# Fitting a nanobody to a polar site on an XRE-family regulator

The site on this Alkalibacterium DNA-binding transcriptional regulator, an XRE-family helix-turn-helix protein, posed a problem of polar chemistry. Its helices and loops mixed lysines and acids with serines and glutamines, offering little hydrophobic surface. A binder had to replace the water around such groups with well-placed partners of its own.

Target sequence: MIGERLKSLRKTKQQTQEDVAKSIGVSRAAYSHFENNRNEPDIEIIKKLSDHFQVSTDYILGSDIPSWATQEDVIEIEKILDENAKMTFGGEELNEEEREDVRQVLRASLWRKLQKKKVRDTNE

Starting nanobody: QVQLQESGGGLVQAGGSLRLSCAASGSISNARSVTWYRQAPGKQREWVATMIRDGTITYASSVEGRFTLSRDNAKNTVYLQMNSLKPEDTAVYYCNLFESNVNYWGQGTQVTVSS

Predicted starting complex, target first:
Amino acid sequence: MIGERLKSLRKTKQQTQEDVAKSIGVSRAAYSHFENNRNEPDIEIIKKLSDHFQVSTDYILGSDIPSWATQEDVIEIEKILDENAKMTFGGEELNEEEREDVRQVLRASLWRKLQKKKVRDTNE
Amino acid sequence: QVQLQESGGGLVQAGGSLRLSCAASGSISNARSVTWYRQAPGKQREWVATMIRDGTITYASSVEGRFTLSRDNAKNTVYLQMNSLKPEDTAVYYCNLFESNVNYWGQGTQVTVSS
């Protein structure tokens, strides 16, 4: 759900709930409710969260996450992507737009790999 | 395509001040957010300060009250004014611009604070 993703983004950047709340113009208590899935942020808050966390609104909403994925799957895949964020090809320069394109391809490939693993694990 | 170049780093005594600049090759007026990060050797990259599109600025608690983030849209430049510097502020400082769902990074500038 959105709350778990917000919490992961915040912790990866080593920010407090107050840091995020100030940035998006809500109380810390209101932000805490978003992280705990007690309230859903409206579209204007989602846009500010996107600006603050430097990710797309689709990423925050989880629009590119397969329906079968667990929260643990999401955490593992995003950790792998973060650990490999500074990819370069020797001598050749990739701009940030090109790096983001590579990350999207990697994300899709990792989801396919995990899906195949889950299918194998269910066979008897 | 936006290119960013940080400058203004260097060696400074504790208690001193430095002003970092981050010059963009294009307009920053439509940037969704502007962020400074820093990274000391062997440590994770640490968030320092962010300005989002509506001008709201937030700072990490370790720098709040000592650092000031600002921008000059006419010069396509972002600034980080660092006052009352401490040895623990020693790091490579990176500027980040988030625009059109793409993150743009500078190469970083070294800040070294001696005791």
């Amino acid at each position: 759900m959105i709350g778990e993703r917000l919490k992961s983004l915040r912790k990866t950047k080593q920010q407090t709930q107050e840091d995020v709340a100030k940035s998006i113009g809500v109380s810390r208590a209101a932000y805490s409710h978003f992280e705990n899935n007690r309230n859903e942020p409206d579209i204007e808050i989602i846009k500010k969260l996107s600006d603050h966390f430097q990710v797309s609104t689709d990423y925050i909403l989880g629009s590119d996450i397969p329906s079968w994925a667990t929260q643990e799957d999401v955490i593992e895949i995003e950790k792998i992507l973060d650990e490999n964020a500074k990819m370069t090809f020797g001598g050749e320069e990739l701009n940030e737009e090109e790096r983001e394109d590579v990350r999207q391809v990697l994300r899709a490939s990792l989801w396919r790999k995990l899906q195949k693993k889950k299918v194998r694990d269910t066979n008897e | 395509q936006v290119q960013l170049q940080e400058s203004g780093g260097g060696l400074v005594q504790a208690g001193g001040s430095l002003r970092l600049s981050c010059a963009a090759s294009g307009s920053i007026s439509n940037a969704r957010s502007v962020t400074w990060y820093r990274q000391a050797p062997g440590k994770q990259r640490e968030w320092v300060a962010t300005m989002i599109r509506d001008g709201t600025i937030t700072y990490a608690s370790s720098v709040e009250g000592r650092f000031t983030l600002s921008r000059d849209n006419a010069k396509n430049t972002v600034y980080l004014q660092m006052n009352s510097l401490k040895p623990e502020d020693t790091a490579v400082y990176y500027c980040n611009l988030f625009e059109s769902n793409v993150n743009y990074w500078g190469q970083g500038t070294q800040v070294t604070v001696s005791s």

Every structure here was modelled, and every gain, loss or neutral effect is a computational estimate, not a measurement. Numbering runs sequentially along each chain and follows no antibody scheme.

Initially, the nanobody's CDR1 and CDR2 converged on target Asp51, while CDR3 and part of the framework met target Gln54. Each design was built from, and compared with, the best one so far, called the reference.

## The rim at Ser23 and the Gln54 loop

After T56L, the binder was predicted to show a large loss in affinity. Its CDR2 Thr56 had rested against target Ser23. Leucine is bulkier and lacks a hydroxyl, perhaps a poor match for that polar neighbour, but the variant had no reliable pose to inspect.

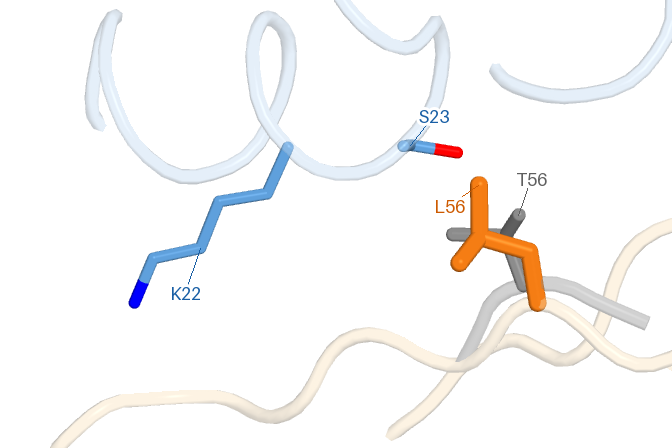
T56L (old side chain gray, new orange) overlaid on the earlier pose beside target Lys22 and Ser23 (blue). Each close-up shows one of several predicted models, with close polar atoms joined by dashes; the discussion ignores those that don't recur across predictions.

The N101G variant's predicted affinity decreased. Binder Asn101, in CDR3, had leaned on target Ser56. Glycine removes that side chain and loosens the backbone, either of which could explain why the complex became uncertain.

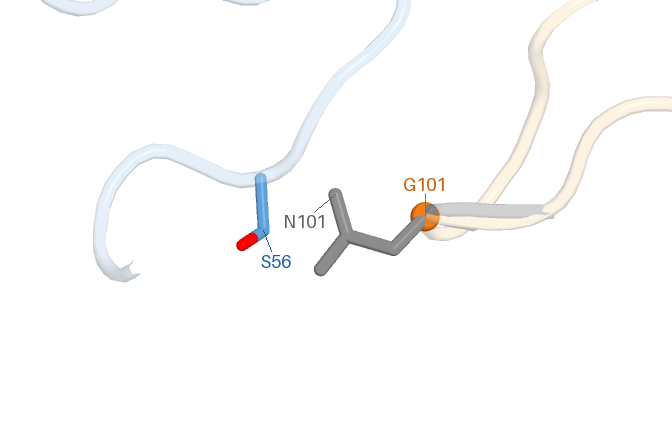
N101G overlaid on the earlier pose near target Ser56.

Next came V34A+T56L+N103T, with a large predicted loss of affinity. Binder Val34 had made no steady contact, whereas binder Asn103 had hydrogen-bonded to the backbone of target Gln54. No dependable pose emerged, and since T56L had been costly alone, this said little about its companions.

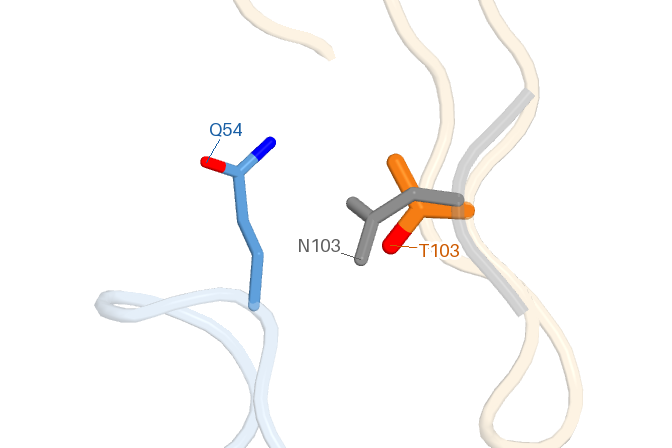
N103T overlaid on the earlier pose near target Gln54.

## CDR2 against the target helices

With T50I+I52H, the binder was expected to lose much of its affinity. In CDR2, Thr50 had only grazed target His52, while Ile52 lay against target Lys48, Asp51 and His52. The pair changed bulk and polarity together, and the unresolved complex implicated neither in particular.

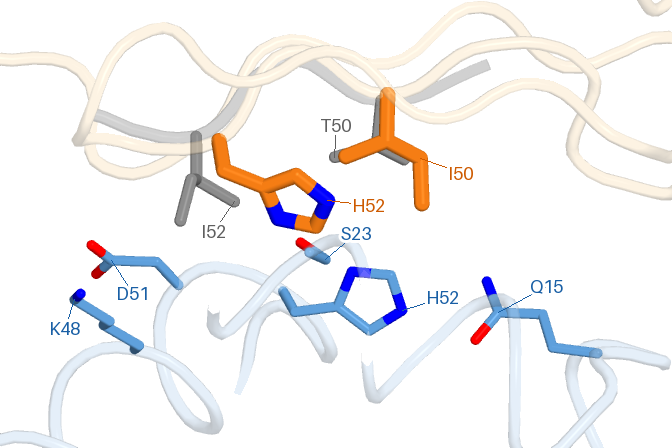
T50I+I52H overlaid on the earlier pose near target Lys48, Asp51 and His52.

The T58N variant's computed affinity fell sharply. Binder Thr58, also in CDR2, had packed against target Lys22 and Ser23. Asparagine stays polar but lacks threonine's branched shape, which may have mattered in this particular arrangement; the new pose was too uncertain to tell.

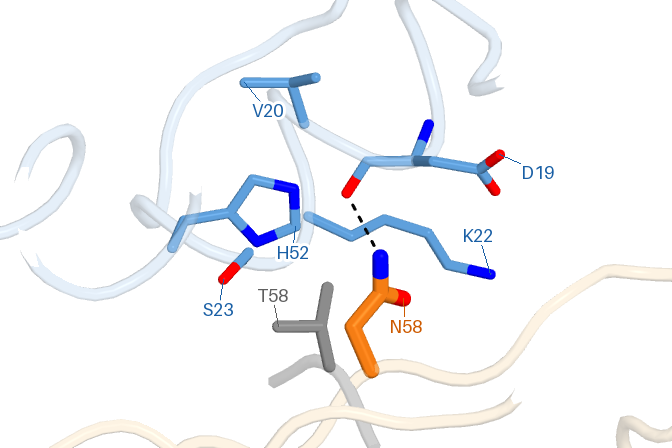
T58N near target Asp19, Lys22 and Ser23.

For T50I+I52H+N96S, the prediction was a large loss of affinity. The added mutation shortened binder Asn96, a CDR3 hydrogen-bond partner of target Gln54. It did not rescue the CDR2 pair, and the binder again found no convincing placement.

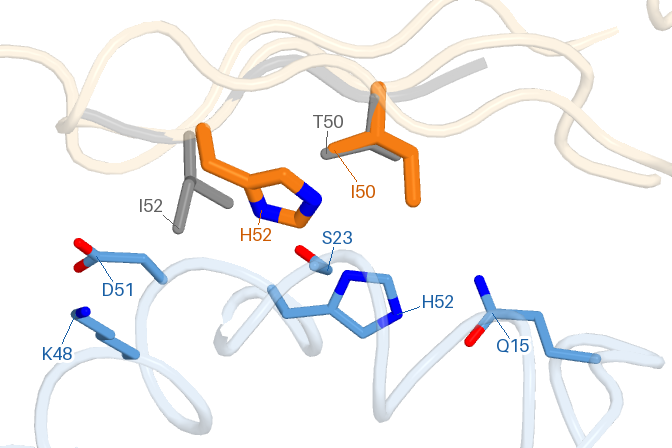
The T50I+I52H pair overlaid on the earlier pose near target Ser23, Asp51 and His52.

After I52P+F98L, modelled affinity was far below the reference. Proline constrains the CDR2 backbone, while leucine removed the CDR3 ring that had covered target Asp51, Gln54 and Val55. Either might have unsettled the complex, which could not be modelled confidently.

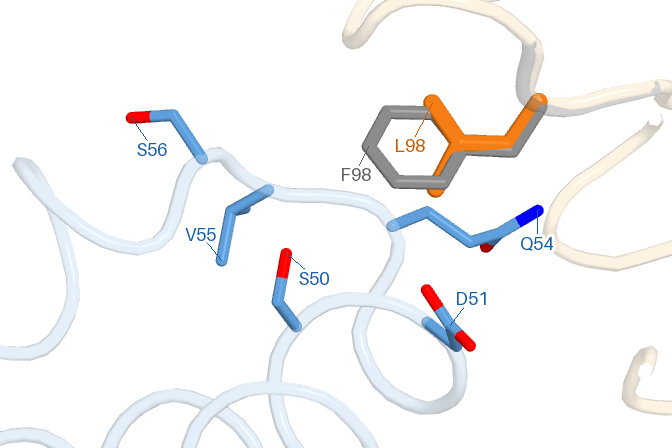
F98L overlaid on the earlier pose near target Asp51, Gln54 and Val55.

The T58N+N103D variant's predicted affinity dropped steeply, leaving no trustworthy pose. Aspartate at binder position 103 cannot donate a side-chain hydrogen bond to the target Gln54 backbone as asparagine can. However, T58N alone had already produced a large loss.

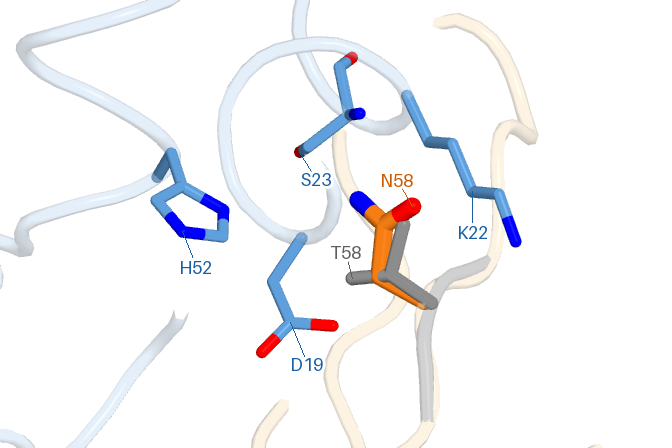
T58N overlaid on the earlier pose near target Lys22 and Ser23.

## The stretch from Asp51 to Gln54

Next was N30G+I52H+N96S, with a predicted gain of affinity. The pose shifted, and binder His52 hydrogen-bonded to target Asp51 and the Ser23 backbone while still packing on target Lys48. Histidine supplies both a flat surface and polar nitrogens, which plausibly suited this spot. Binder Ser96 kept the bond to target Gln54, and binder Gly30, like the asparagine before it, made no steady contact.

Elsewhere, binder Trp47 gained packing on target Lys22, while binder Arg32 let go of target Ser50 and Asp51, and binder Thr35 of target Gln54. No single mutation could claim the credit, especially as I52H and N96S had fared badly alongside T50I. This design became the reference.

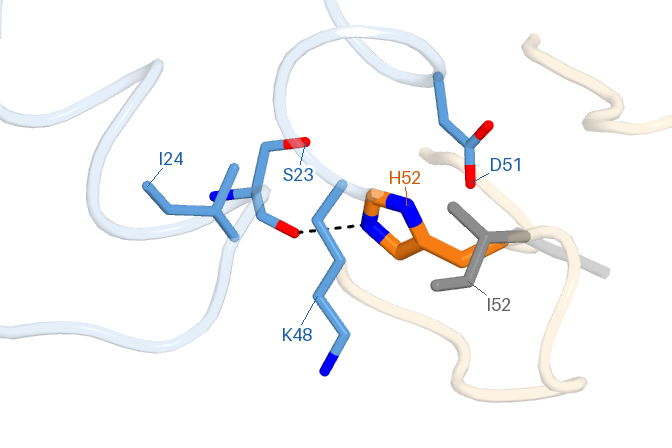
I52H, with the old binder overlaid on the new pose, near target Ser23, Lys48 and Asp51.

After S33Q+T58V+L97P, the binder was predicted to show a large loss in affinity. Its Ser33 had hydrogen-bonded to the backbone of target Asp51, its Thr58 to that of target Ser23, and its Leu97 had brushed target Gln54. Lengthening the first, removing the second's hydroxyl or kinking CDR3 could each explain the lack of a clear pose.

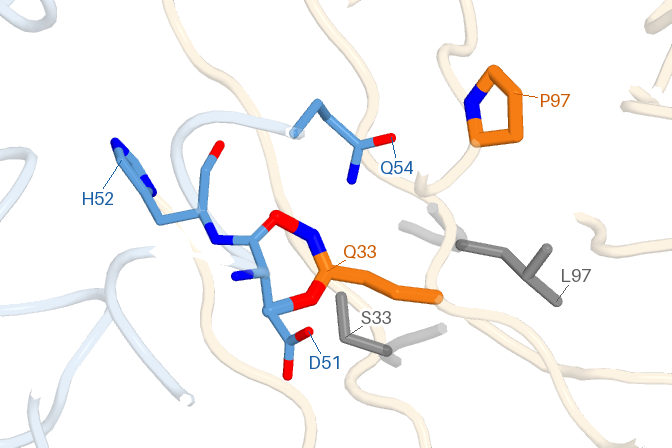
S33Q+L97P near target Asp51, His52 and Gln54.

The N103T variant's predicted affinity increased, and it became the reference. Binder Thr103 kept asparagine's packing on target Gln54 but gave up the backbone hydrogen bond. That bond was evidently dispensable, although the contacts did not explain the gain. The mutation had earlier been hidden in a design containing T56L.

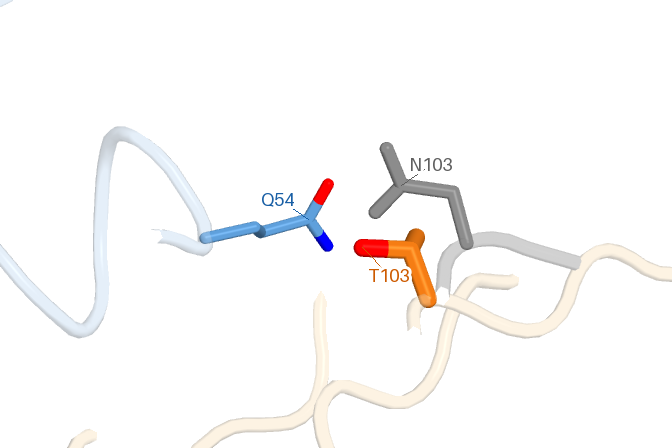
N103T beside target Gln54.

For T56A+S96A+F98I, the computed outcome was a large loss of affinity. In a shifted pose, binder Ala96 could no longer hydrogen-bond to target Gln54. Binder Ile98 made a backbone bond there and packed on target Val55 and Ser56, while binder position 56 still only skimmed target Lys48. The missing serine hydroxyl and phenylalanine ring were both plausible causes.

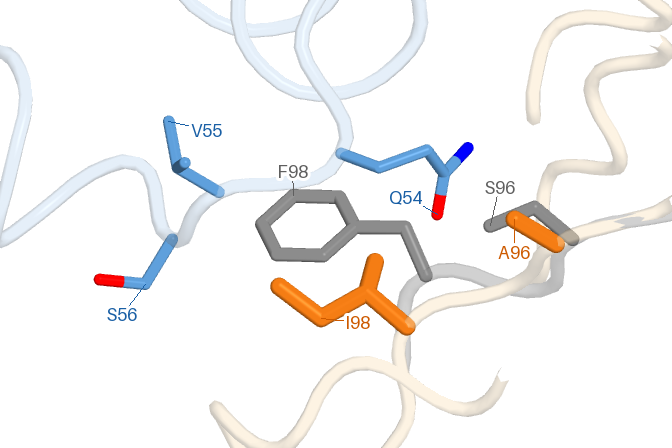
S96A+F98I, with the old binder overlaid on the new pose, near target Gln54, Val55 and Ser56.

With R53G+F98I, the binder's expected affinity fell far below the reference. Its CDR2 Arg53 had formed a salt bridge with target Asp51, hydrogen-bonded to target Ser50 and packed on target Lys47. Glycine retained only the backbone bond to Asp51. The pose moved, with binder Ile98 still on target Gln54 and Val55 and binder Thr35 gaining hydrogen bonds. Losing arginine seemed the likelier cause, though it was not isolated.

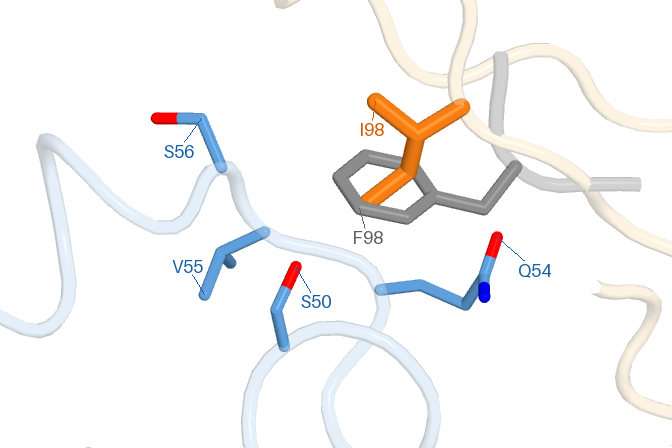
F98I near target Ser50, Gln54, Val55 and Ser56.

## CDR1 and CDR2 around Asp51 and Ser23

The R32H variant's modelled affinity rose, making it the reference. Binder Arg32 had by then paired with target Glu96, outside the main site, whereas histidine made no steady contact and the pose shifted. That salt bridge was apparently unnecessary, but the contacts left the improvement unexplained.

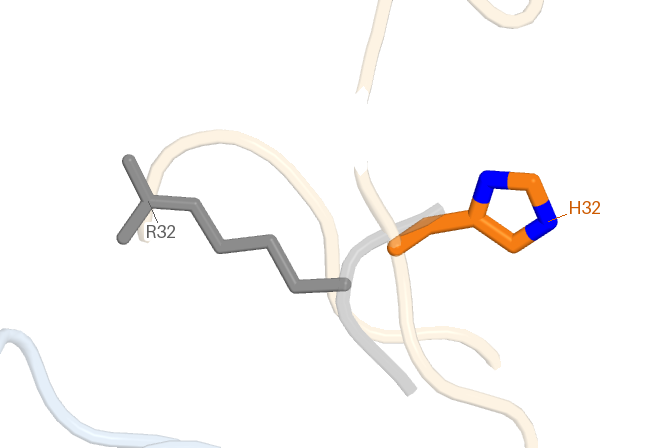
R32H, with the old binder overlaid on the new pose and no target residue close enough to draw.

Then came T58N again, with essentially no predicted change in affinity. Binder Asn58 reproduced threonine's packing and backbone hydrogen bond at target Ser23, and binder Trp47 gained contact with target Asp19. A mutation that was costly in the starting design was now tolerated, perhaps because the pose had moved. The reference kept threonine.

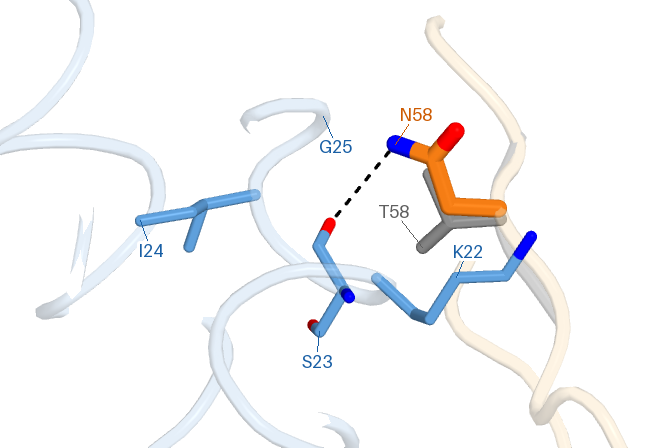
T58N near target Lys22, Ser23 and Ile24.

After H32F+T50I, the binder was predicted to show a gain in affinity, and both mutations were carried forward. Its Phe32, like histidine, made no steady contact. Its Ile50 packed on target Asp51, where threonine had only grazed target Ser23. Better filling may have helped, but the mutations were not separated, and T50I's earlier showing suggested that its surroundings mattered.

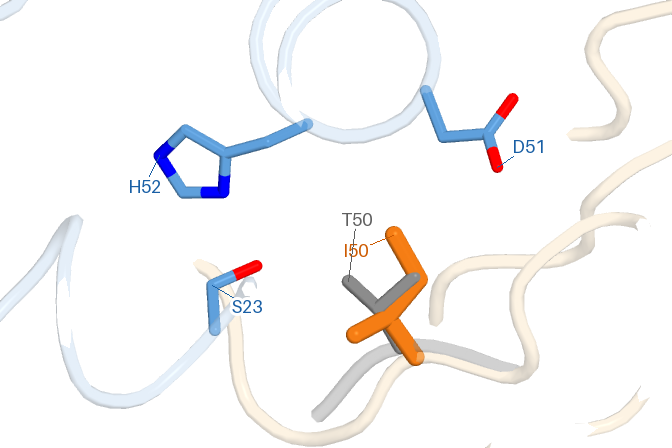
T50I near target Ser23, Asp51 and His52.

The S33H variant's predicted affinity decreased greatly. Binder Ser33 had nestled against target Asp51 and hydrogen-bonded to it, whereas histidine hardly touched it. Binder Arg53, Phe98 and Asn101 also lost packing on target Lys47, Ser50 and Ser56, respectively. The ring was probably too large, a reading consistent with the earlier design containing S33Q.

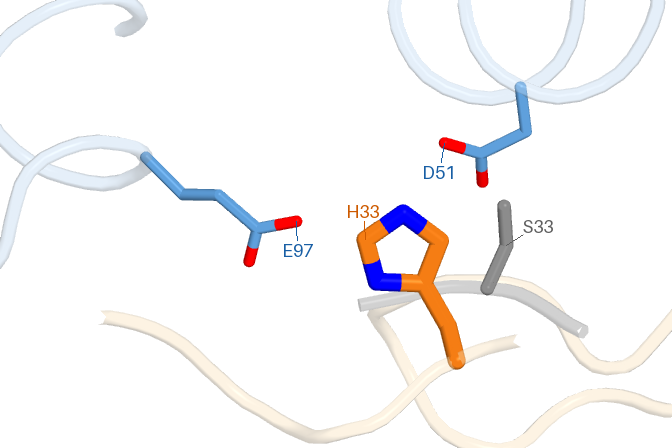
S33H near target Asp51 and Glu97.

For R53Y+S96L, the prediction was a large loss of affinity. Tyrosine removed the binder's charge opposite target Asp51, and leucine removed its hydroxyl beside target Gln54. With both polar partners gone and no credible pose, their effects could not be separated.

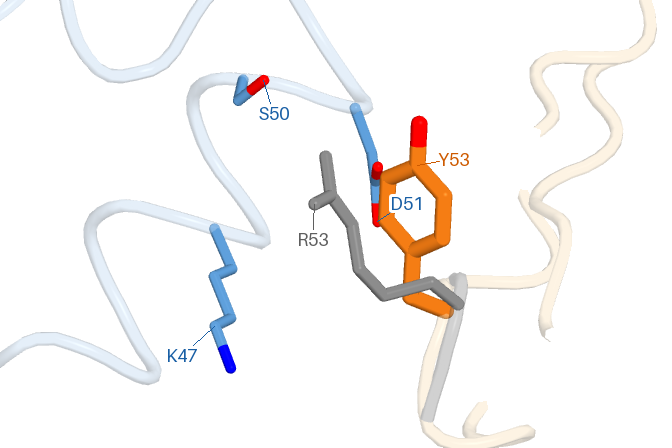
R53Y overlaid on the earlier pose near target Lys47, Ser50 and Asp51.

## The interface as a whole

The best design carried N30G+R32F+T50I+I52H+N96S+N103T relative to the start. Its predicted affinity was far higher, and its interface was modelled with confidence.

Final nanobody: QVQLQESGGGLVQAGGSLRLSCAASGSISGAFSVTWYRQAPGKQREWVAIMHRDGTITYASSVEGRFTLSRDNAKNTVYLQMNSLKPEDTAVYYCSLFESNVTYWGQGTQVTVSS

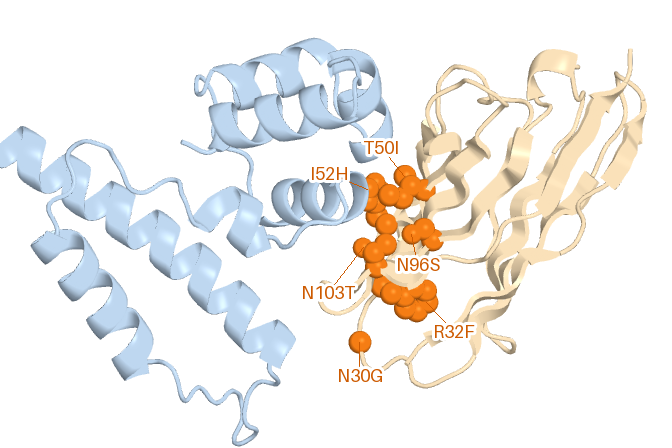
The final complex, with the target pale blue, the binder pale orange and side chains differing from the start as orange spheres.

The predictions favored surrounding target Asp51 with complementary binder side chains: small, polar Ser33, hydrogen-bonding His52, positive Arg53 and close-packing Ile50. At target Gln54, they favored hydrogen bonds from binder Tyr37 and Ser96, with packing from Thr103 and aromatic Phe98.

Along the rim, the models favored threonine or asparagine at binder position 58 to bond with the target Ser23 backbone, supported by binder Trp47, and Asn101 against target Ser56. Binder Asp54 and Glu64 formed salt bridges with target Lys48 and Lys22, respectively, though neither was varied.

The predictions argued against bulk at binder position 33, leucine at 56 and glycine at 101. Designs that removed Arg53, replaced Phe98 or made position 96 nonpolar also fared badly, always with other mutations present. What this target appeared to want was closely fitted polar partners for Asp51, Gln54 and Ser23, with nonpolar packing beside them.